Designing a minibinder against PaRep2b

The target is a PaRep2b domain-containing protein from an unclassified Pyrobaculum, possibly one domain of it.

Target sequence: MEEGRSRSALRLVGLERDGVKVLDVKTEEKDDKLYVTLRAEVDGAAGEYKITFYREGSGARRLMFYVKGEEAVARVVKLVEVLTGERPSVAERPDGLTRIGGAGRHIDALARYEELREAIERWSNR

Starting binder: QDYDKLKEEYKKKALENPKAYKAFLRRMRKLGYKYDGGNSPEEIIENLMNDEVEKLIEVFKEQ

In silico complex, binder last:
């Protein structure tokens, strides 16, 4: 058996990498969705980032952000890439609001962080 | 009418072949959407189709 399997503790709060500094995290599960609110600095700019985890009609797990403005979009893209290792999808609506989307691979990467693991696993198994 | 079910049907149609997908993207651009090339058609279409079922119905009716 693989008792020798090592578990790396991966902490989100206090993370500092590539211009991203995570200061706080909160989670809330409501109506089949998981909401994760990060307080973070991205390239020196403090901000609050609300991630919505949901299932599309097929059952596939997704996450998304809504942001407005080119600078805010760039910060969310960087935040997601730093935390998950993969770029998200970006779609700007005609009204100027941008939807930034991720898939199960981004969600699984976030679940490796101790502060998010139980919440994401519980939500995923609903 | 169940908009979530209609959204899934339209999404499925757009993913079934490249011509349907390209037509979907062309119609979304005509409506004023902009998108950055995502990693897969599934990711792009889901990001474009969410919260906008009424507008998507209009897109597919033009077929």
């Amino acid at each position: 058996m693989e008792e020798g399997r090592s578990r790396s503790a991966l902490r989100l709060v206090g993370l500092e990498r590539d211009g991203v500094k995570v200061l706080d995290v909160k989670t809330e599960e409501k109506d089949d969705k998981l909401y994760v609110t990060l307080r973070a600095e991205v390239d020196g700019a403090a901000g609050e980032y609300k991630i919505t985890f949901y299932r599309e009609g097929s059952g596939a797990r997704r996450l998304m952000f809504y942001v407005k403005g080119e600078e805010a979009v760039a910060r969310v893209v960087k935040l997601v890439e730093v935390l998950t290792g993969e770029r998200p999808s970006v779609a700007e609506r005609p009204d100027g609001l941008t939807r930034i989307g991720g898939a199960g691979r981004h969600i699984d990467a976030l679940a490796r962080y101790e502060e998010l693991r139980e919440a994401i696993e519980r939500w995923s198994n609903r | 009418q169940d908009y979530d079910k209609l959204k899934e049907e339209y999404k499925k149609k757009a993913l079934e072949n490249p011509k349907a997908y390209k037509a979907f993207l062309r119609r979304m651009r005509k409506l004023g959407y902009k998108y950055d090339g995502g990693n897969s058609p599934e990711e792009i279409i889901e990001n474009l189709m969410n919260d906008e079922v009424e507008k998507l119905i209009e897109v597919f009716k033009e077929q």

Every structure and outcome here is computed by a predictive model, and none is measured.

1. What happens when the starting binder takes K34N, E46D and D51Y together? Result: Computed binding goes down sharply. Originally, binder K34 makes a backbone hydrogen bond with target E92, while E46 and D51 hydrogen-bond to target Y54 and Y66, respectively. The mutant cannot be placed reliably, and no single mutation can be blamed.

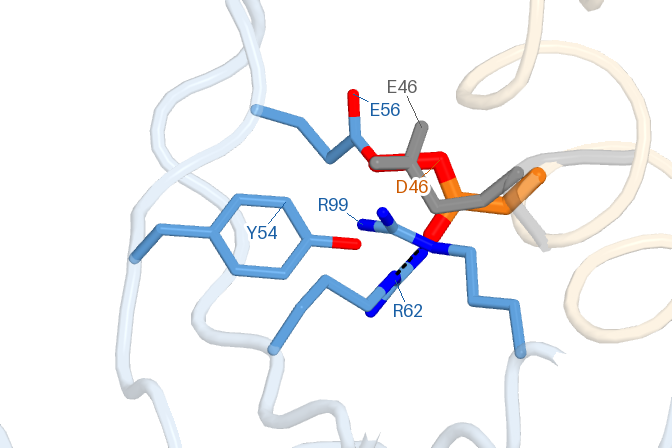
E46D near target Y54, E56, R62 and R99, with the old side chain gray, the new one orange and target residues blue. Each close-up shows one of several predicted models, with close polar atoms joined by dashes; the text follows the consensus of the predictions, so the two can differ.

2. What about E46D alone, in the binder's third helix? Result: It comes out far ahead in the prediction and becomes the running best. Glutamate lay against target Y54, R62 and the like-charged E56. The shorter aspartate forms a salt bridge with R62, plausibly trading repulsion for attraction. The binder also repositions, gaining a hydrogen bond from its D4 to target S58 but losing the bridge from its K11 to target E56. The first design's loss therefore seems to involve K34N or D51Y.

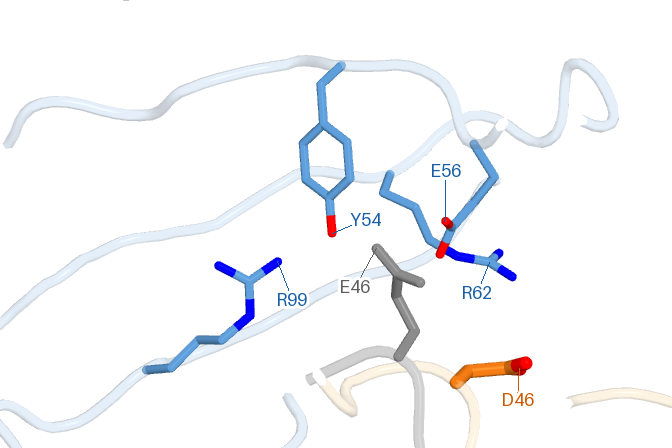
E46D with target Y54, E56, R62 and R99.

3. How does D46P fare at the same position? Result: It is predicted to weaken binding greatly. No dependable binding arrangement emerges. Proline has no charge to pair with target R62 and no backbone NH to support the helix, and either could matter.

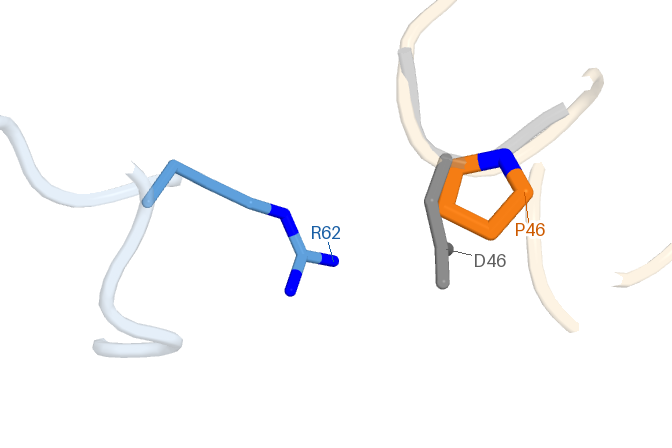
D46P laid onto the earlier design's pose, beside target R62.

4. What does D4E do in the binder's first helix? Result: The design falls far behind in the prediction. Aspartate hydrogen-bonded to the backbone of target G57 and S58 and to the S58 side chain. Glutamate exchanges these for a salt bridge with target R62, and binder E43 loses its bridge to target R105. In this setting, the new pairing apparently does not repay the losses.

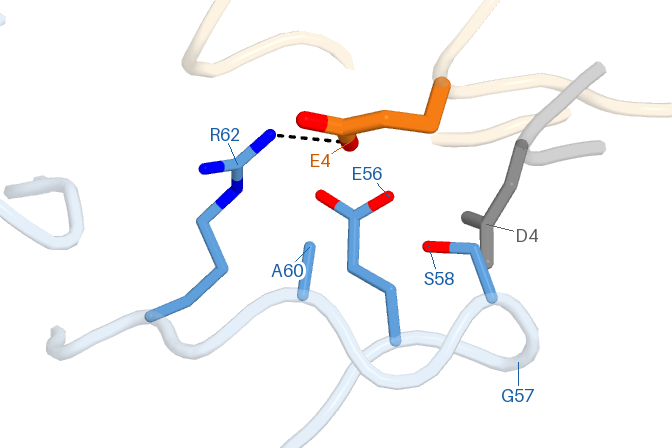
D4E with target E56, G57, S58, A60 and R62.

5. Suppose the running best takes L31K, G38E and D46E? Result: Computed binding drops steeply. Binder L31, in the second helix, only grazed target P94, and the loop residue G38 grazed target R87, while D46 bridged to target R62. With the mutant's placement uncertain, their effects cannot be separated.

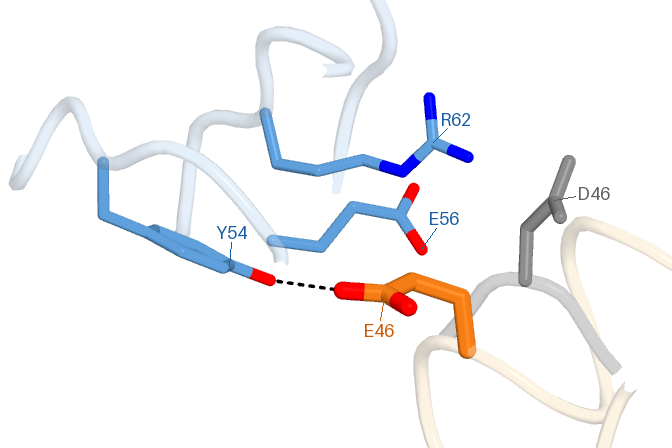
D46E with target Y54, E56 and R62.

6. And if D4E, G38E and D46E come together? Result: The combination is predicted to strengthen binding, and all three are carried into the new running best. Binder E4 hydrogen-bonds to target S58 and rests against A60. Binder E38 now lies along target R87, a suitable neighbor for an acid. The restored E46 trades the R62 salt bridge for one with target R105, while making a backbone hydrogen bond to R62. Binder N47 moves from target R99 toward G101 and G102. Since D4E alone came out behind, the gain seems to depend on the combination.

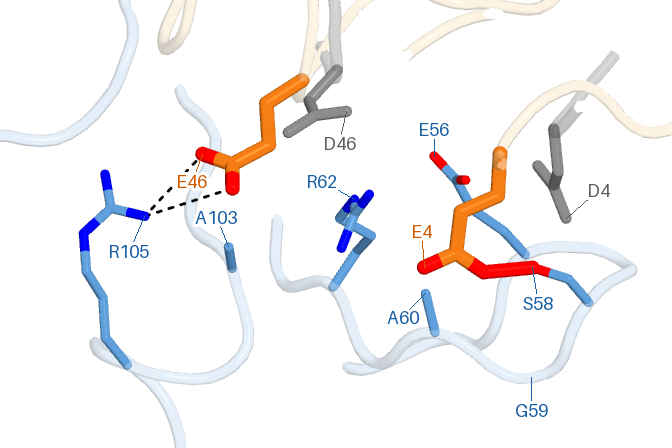
D4E and D46E with target E56, S58, A60, R62, A103 and R105.

7. Where do E4Q, N39K and E46L take the binder? Result: They leave it far behind in the prediction. The model cannot settle on a placement. Leucine cannot keep the bridge to target R105, and lysine may fit poorly where binder N39 hydrogen-bonded to the backbone of target P88 and V90. Glutamine could still bond to target S58, but its effect is not isolated.

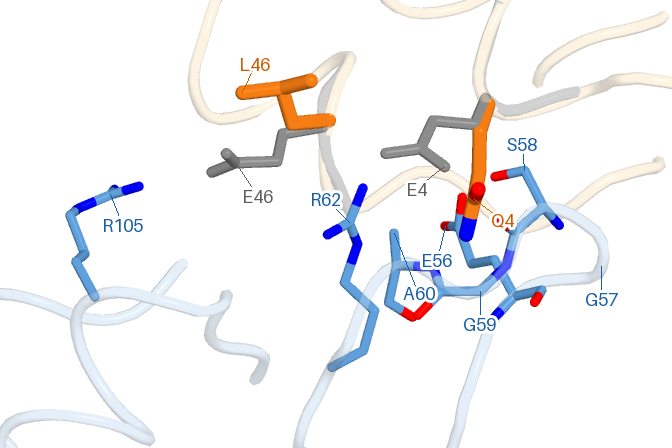
E4Q and E46L laid onto the earlier design's pose, near target E56, S58, R62 and R105.

8. How about an aromatic ring in the first helix, E4Y? Result: Computed binding goes down by a large margin. Tyrosine removes a negative charge near target E56, yet the complex becomes uncertain. The ring may be too bulky where glutamate fitted against target S58 and A60.

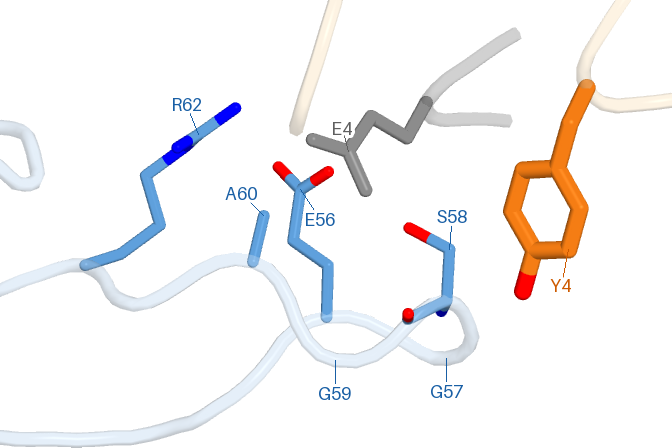
E4Y laid onto the earlier design's pose, near target E56, S58, A60 and R62.

9. What follows from M49W, in the loop before the binder's fourth helix? Result: A large weakening of binding is predicted. Methionine lay against target R99, whereas tryptophan finds no lasting partner. The binder moves, and its K7 loses a salt bridge to target E56, although its K11 gains one. A flexible side chain may fit here more easily than a rigid ring.

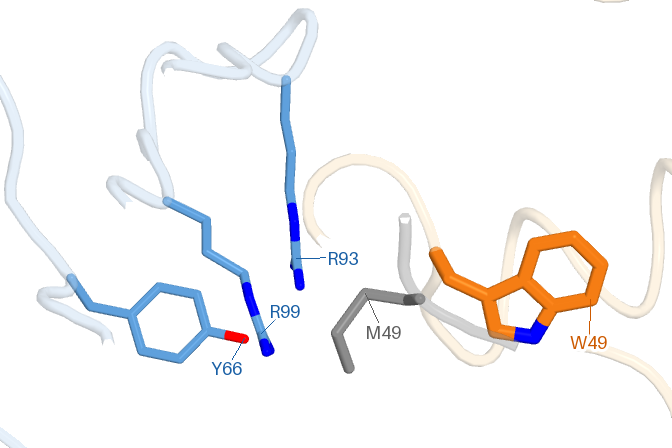
M49W with target Y66, R93 and R99.

10. What is the effect of K7L in the first helix? Result: This design comes out well behind in the prediction, a large loss. Lysine paired with target E56 despite the nearby positive charge of R62. Leucine makes no persistent contact, and as the binder shifts, its E4 leaves target A60 and its E38 leaves target R87. The salt bridge probably helps position the whole binder.

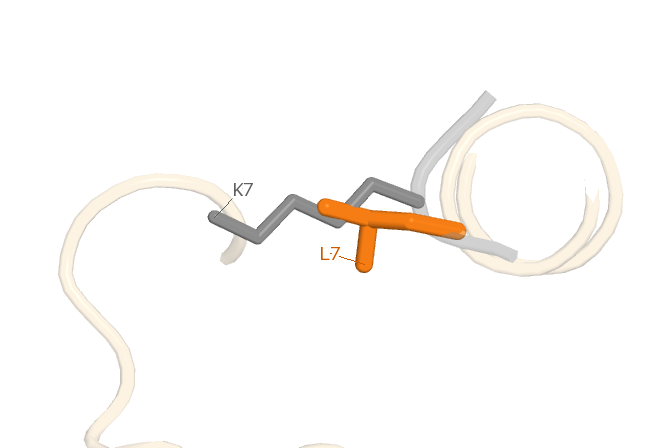
K7L, with the old binder laid onto the new pose and no target residue near enough to draw.

11. What does L31V do in the second helix? Result: Computed binding falls heavily, and the binder's placement becomes unreliable. Leucine only brushed target P94, so the contacts do not explain this. Valine is less suited to helices and might disturb the binder's own fold.

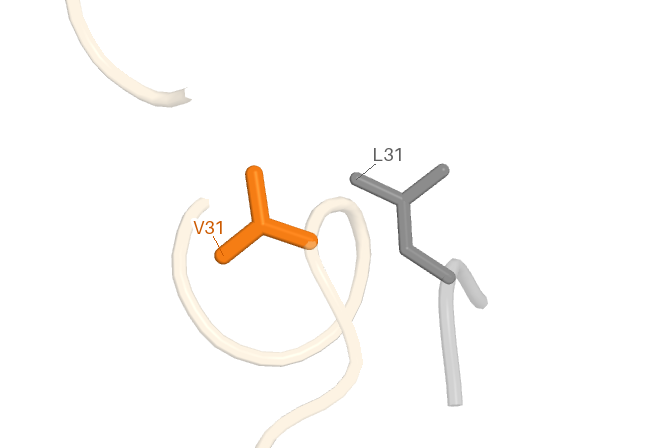
L31V laid onto the earlier design's pose, with no target residue near enough to draw.

12. How do K7R, A23R and K34Y fare together? Result: They are predicted to weaken binding. Binder R7 keeps the bridge to target E56, Y34 keeps the backbone hydrogen bond to target E92, and position 23 has no regular target contact before or after. These contacts leave the decline unexplained.

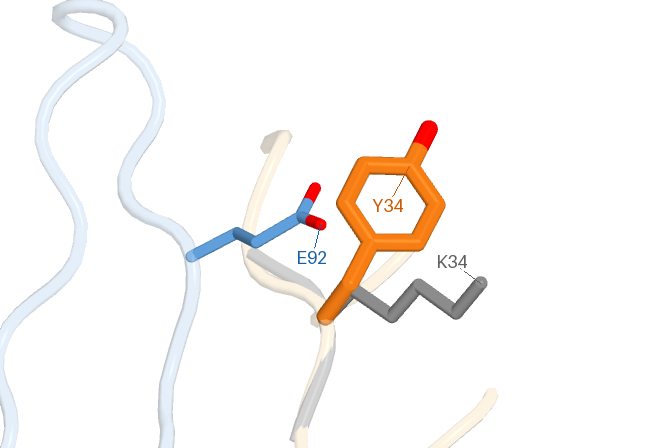
K34Y beside target E92.

13. What about E38P and L48F in the binder's loops, with E52L in its fourth helix? Result: The design lands far behind in the prediction. No trustworthy complex forms in the model. Proline replaces the acid along target R87, phenylalanine enlarges a residue that only skimmed target E56, and leucine cannot keep the salt bridge to target R93. Any of these could contribute.

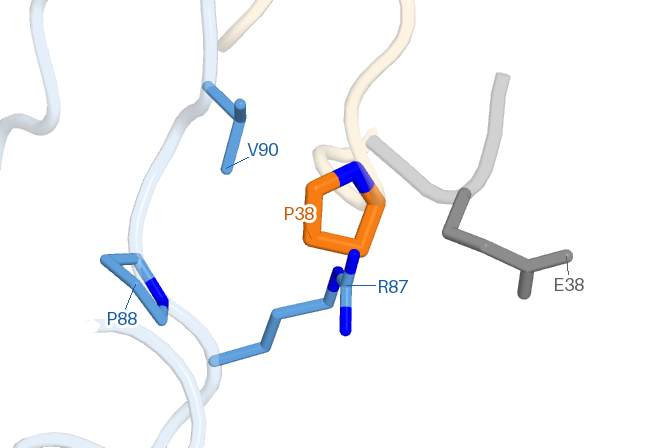
E38P laid onto the earlier design's pose, near target R87, P88 and V90.

14. Suppose the mutations are N39S, M49W and E52K? Result: Computed binding goes down a long way, with no clear placement. M49W already came out behind alone. In addition, serine may be too short for the bonds binder N39 made to target P88 and V90, and lysine puts a positive charge where E52 paired with target R93.

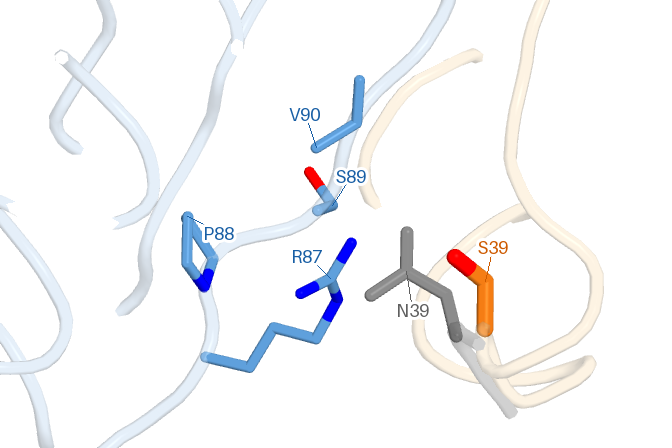
N39S laid onto the earlier design's pose, near target R87, P88, S89 and V90.

15. What does E52F do by itself? Result: It is predicted to weaken binding severely. Phenylalanine can stack against arginine, but here the model finds no convincing complex. Losing the salt bridge to target R93 is a likely reason, consistent with the designs carrying leucine or lysine here.

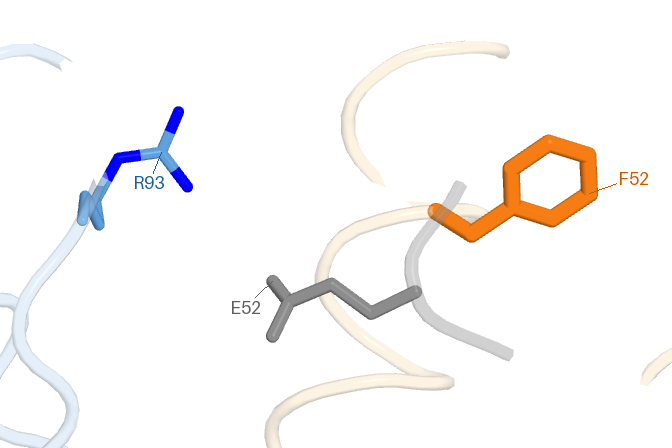
E52F laid onto the earlier design's pose, beside target R93.

16. How does the binder's long loop respond to Y35R, D36R and N39D? Result: The prediction puts this design far behind. Binder Y35 rested against target A91, D36 bridged to target R87, and N39 bonded to the target backbone. The new arrangement is uncertain, but R36 could repel R87, and aspartate lacks asparagine's side-chain hydrogen-bond donor. Their separate effects are unknown.

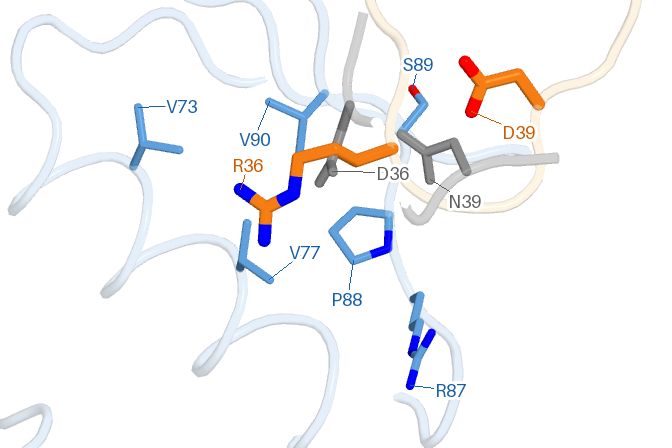
D36R and N39D with target R87, P88, S89 and V90.

17. What happens with K7I? Result: Computed binding drops greatly. Like leucine, isoleucine cannot pair with target E56 and holds no consistent contact. The binder shifts, and its N47 loses a hydrogen bond to target S89. Both hydrophobic replacements suggest that this position needs a positive charge.

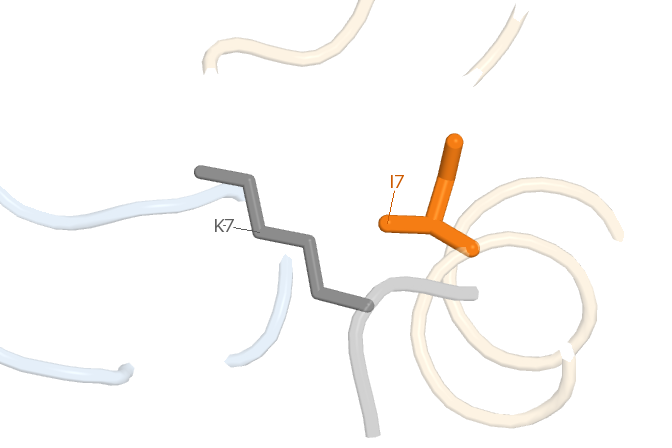
K7I, with the old binder laid onto the new pose and no target residue near enough to draw.

18. What comes of E43Q and N47L in the third helix, with M49Q just beyond? Result: The trio is predicted to weaken binding. Binder N47 hydrogen-bonded to target S89 and G102, whereas leucine lies against target A91, E92 and R93. Binder Q49 meets target R93 instead of R99, and position 43 still makes only faint contacts. The repositioned binder gains hydrogen bonds elsewhere but loses the bridge from its K7 to target E56, apparently a poor exchange.

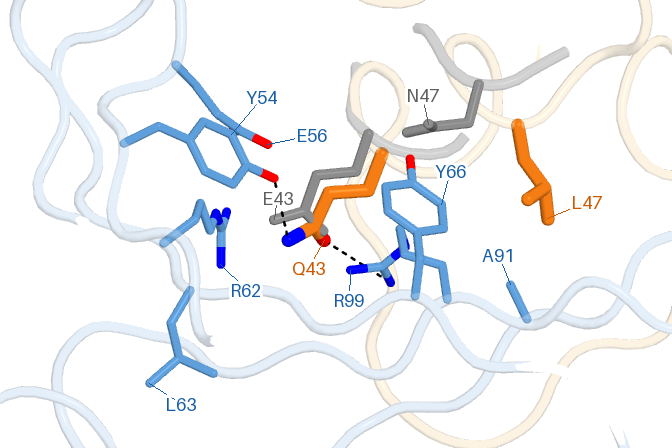
N47L and E43Q, with the old binder laid onto the new pose, near target Y54, E56, R62, A91 and R99.

The best overall is design 6, which has a confidently modelled interface and comes out far ahead of the start in the prediction. With position 46 back to glutamate, it differs only by D4E and G38E.

Final binder: QDYEKLKEEYKKKALENPKAYKAFLRRMRKLGYKYDGENSPEEIIENLMNDEVEKLIEVFKEQ

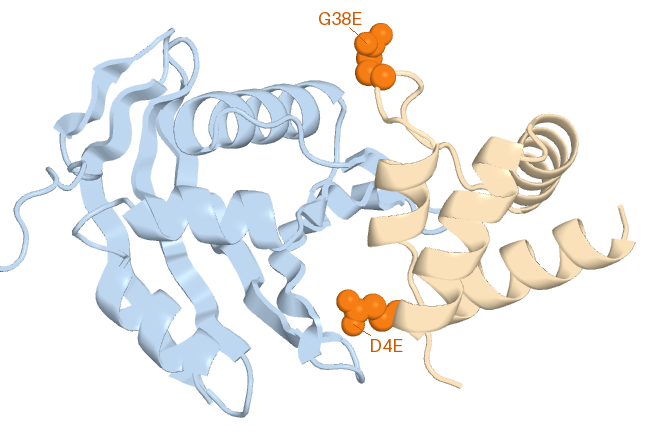
The final complex, with the target pale blue, the binder pale orange and side chains that differ from the start as orange spheres.

What does this target want from a binder? The predictions favor acids facing its arginines: binder D36 and E38 at target R87, E46 at R105, and E52 at R93. They also favor lysine at binder position 7, opposite target E56, and a hydrogen-bonding acid at position 4, beside target S58. The better acid length at 4 and 46 appears to depend on the other residues present.

In the best model, the binder's long loop follows the target strand around V90 and E92, with backbone hydrogen bonds from binder K34 and D36 and close contacts from Y33 and Y35. Binder N39 and N47 add hydrogen bonds, and M49 lies against target R99. Of these, only position 49 is tested alone.

The single mutations that the predictions disfavor include hydrophobic residues at binder position 7, large rings at 4, 49 and 52, proline at 46, and valine at 31, even though L31 hardly reaches the target.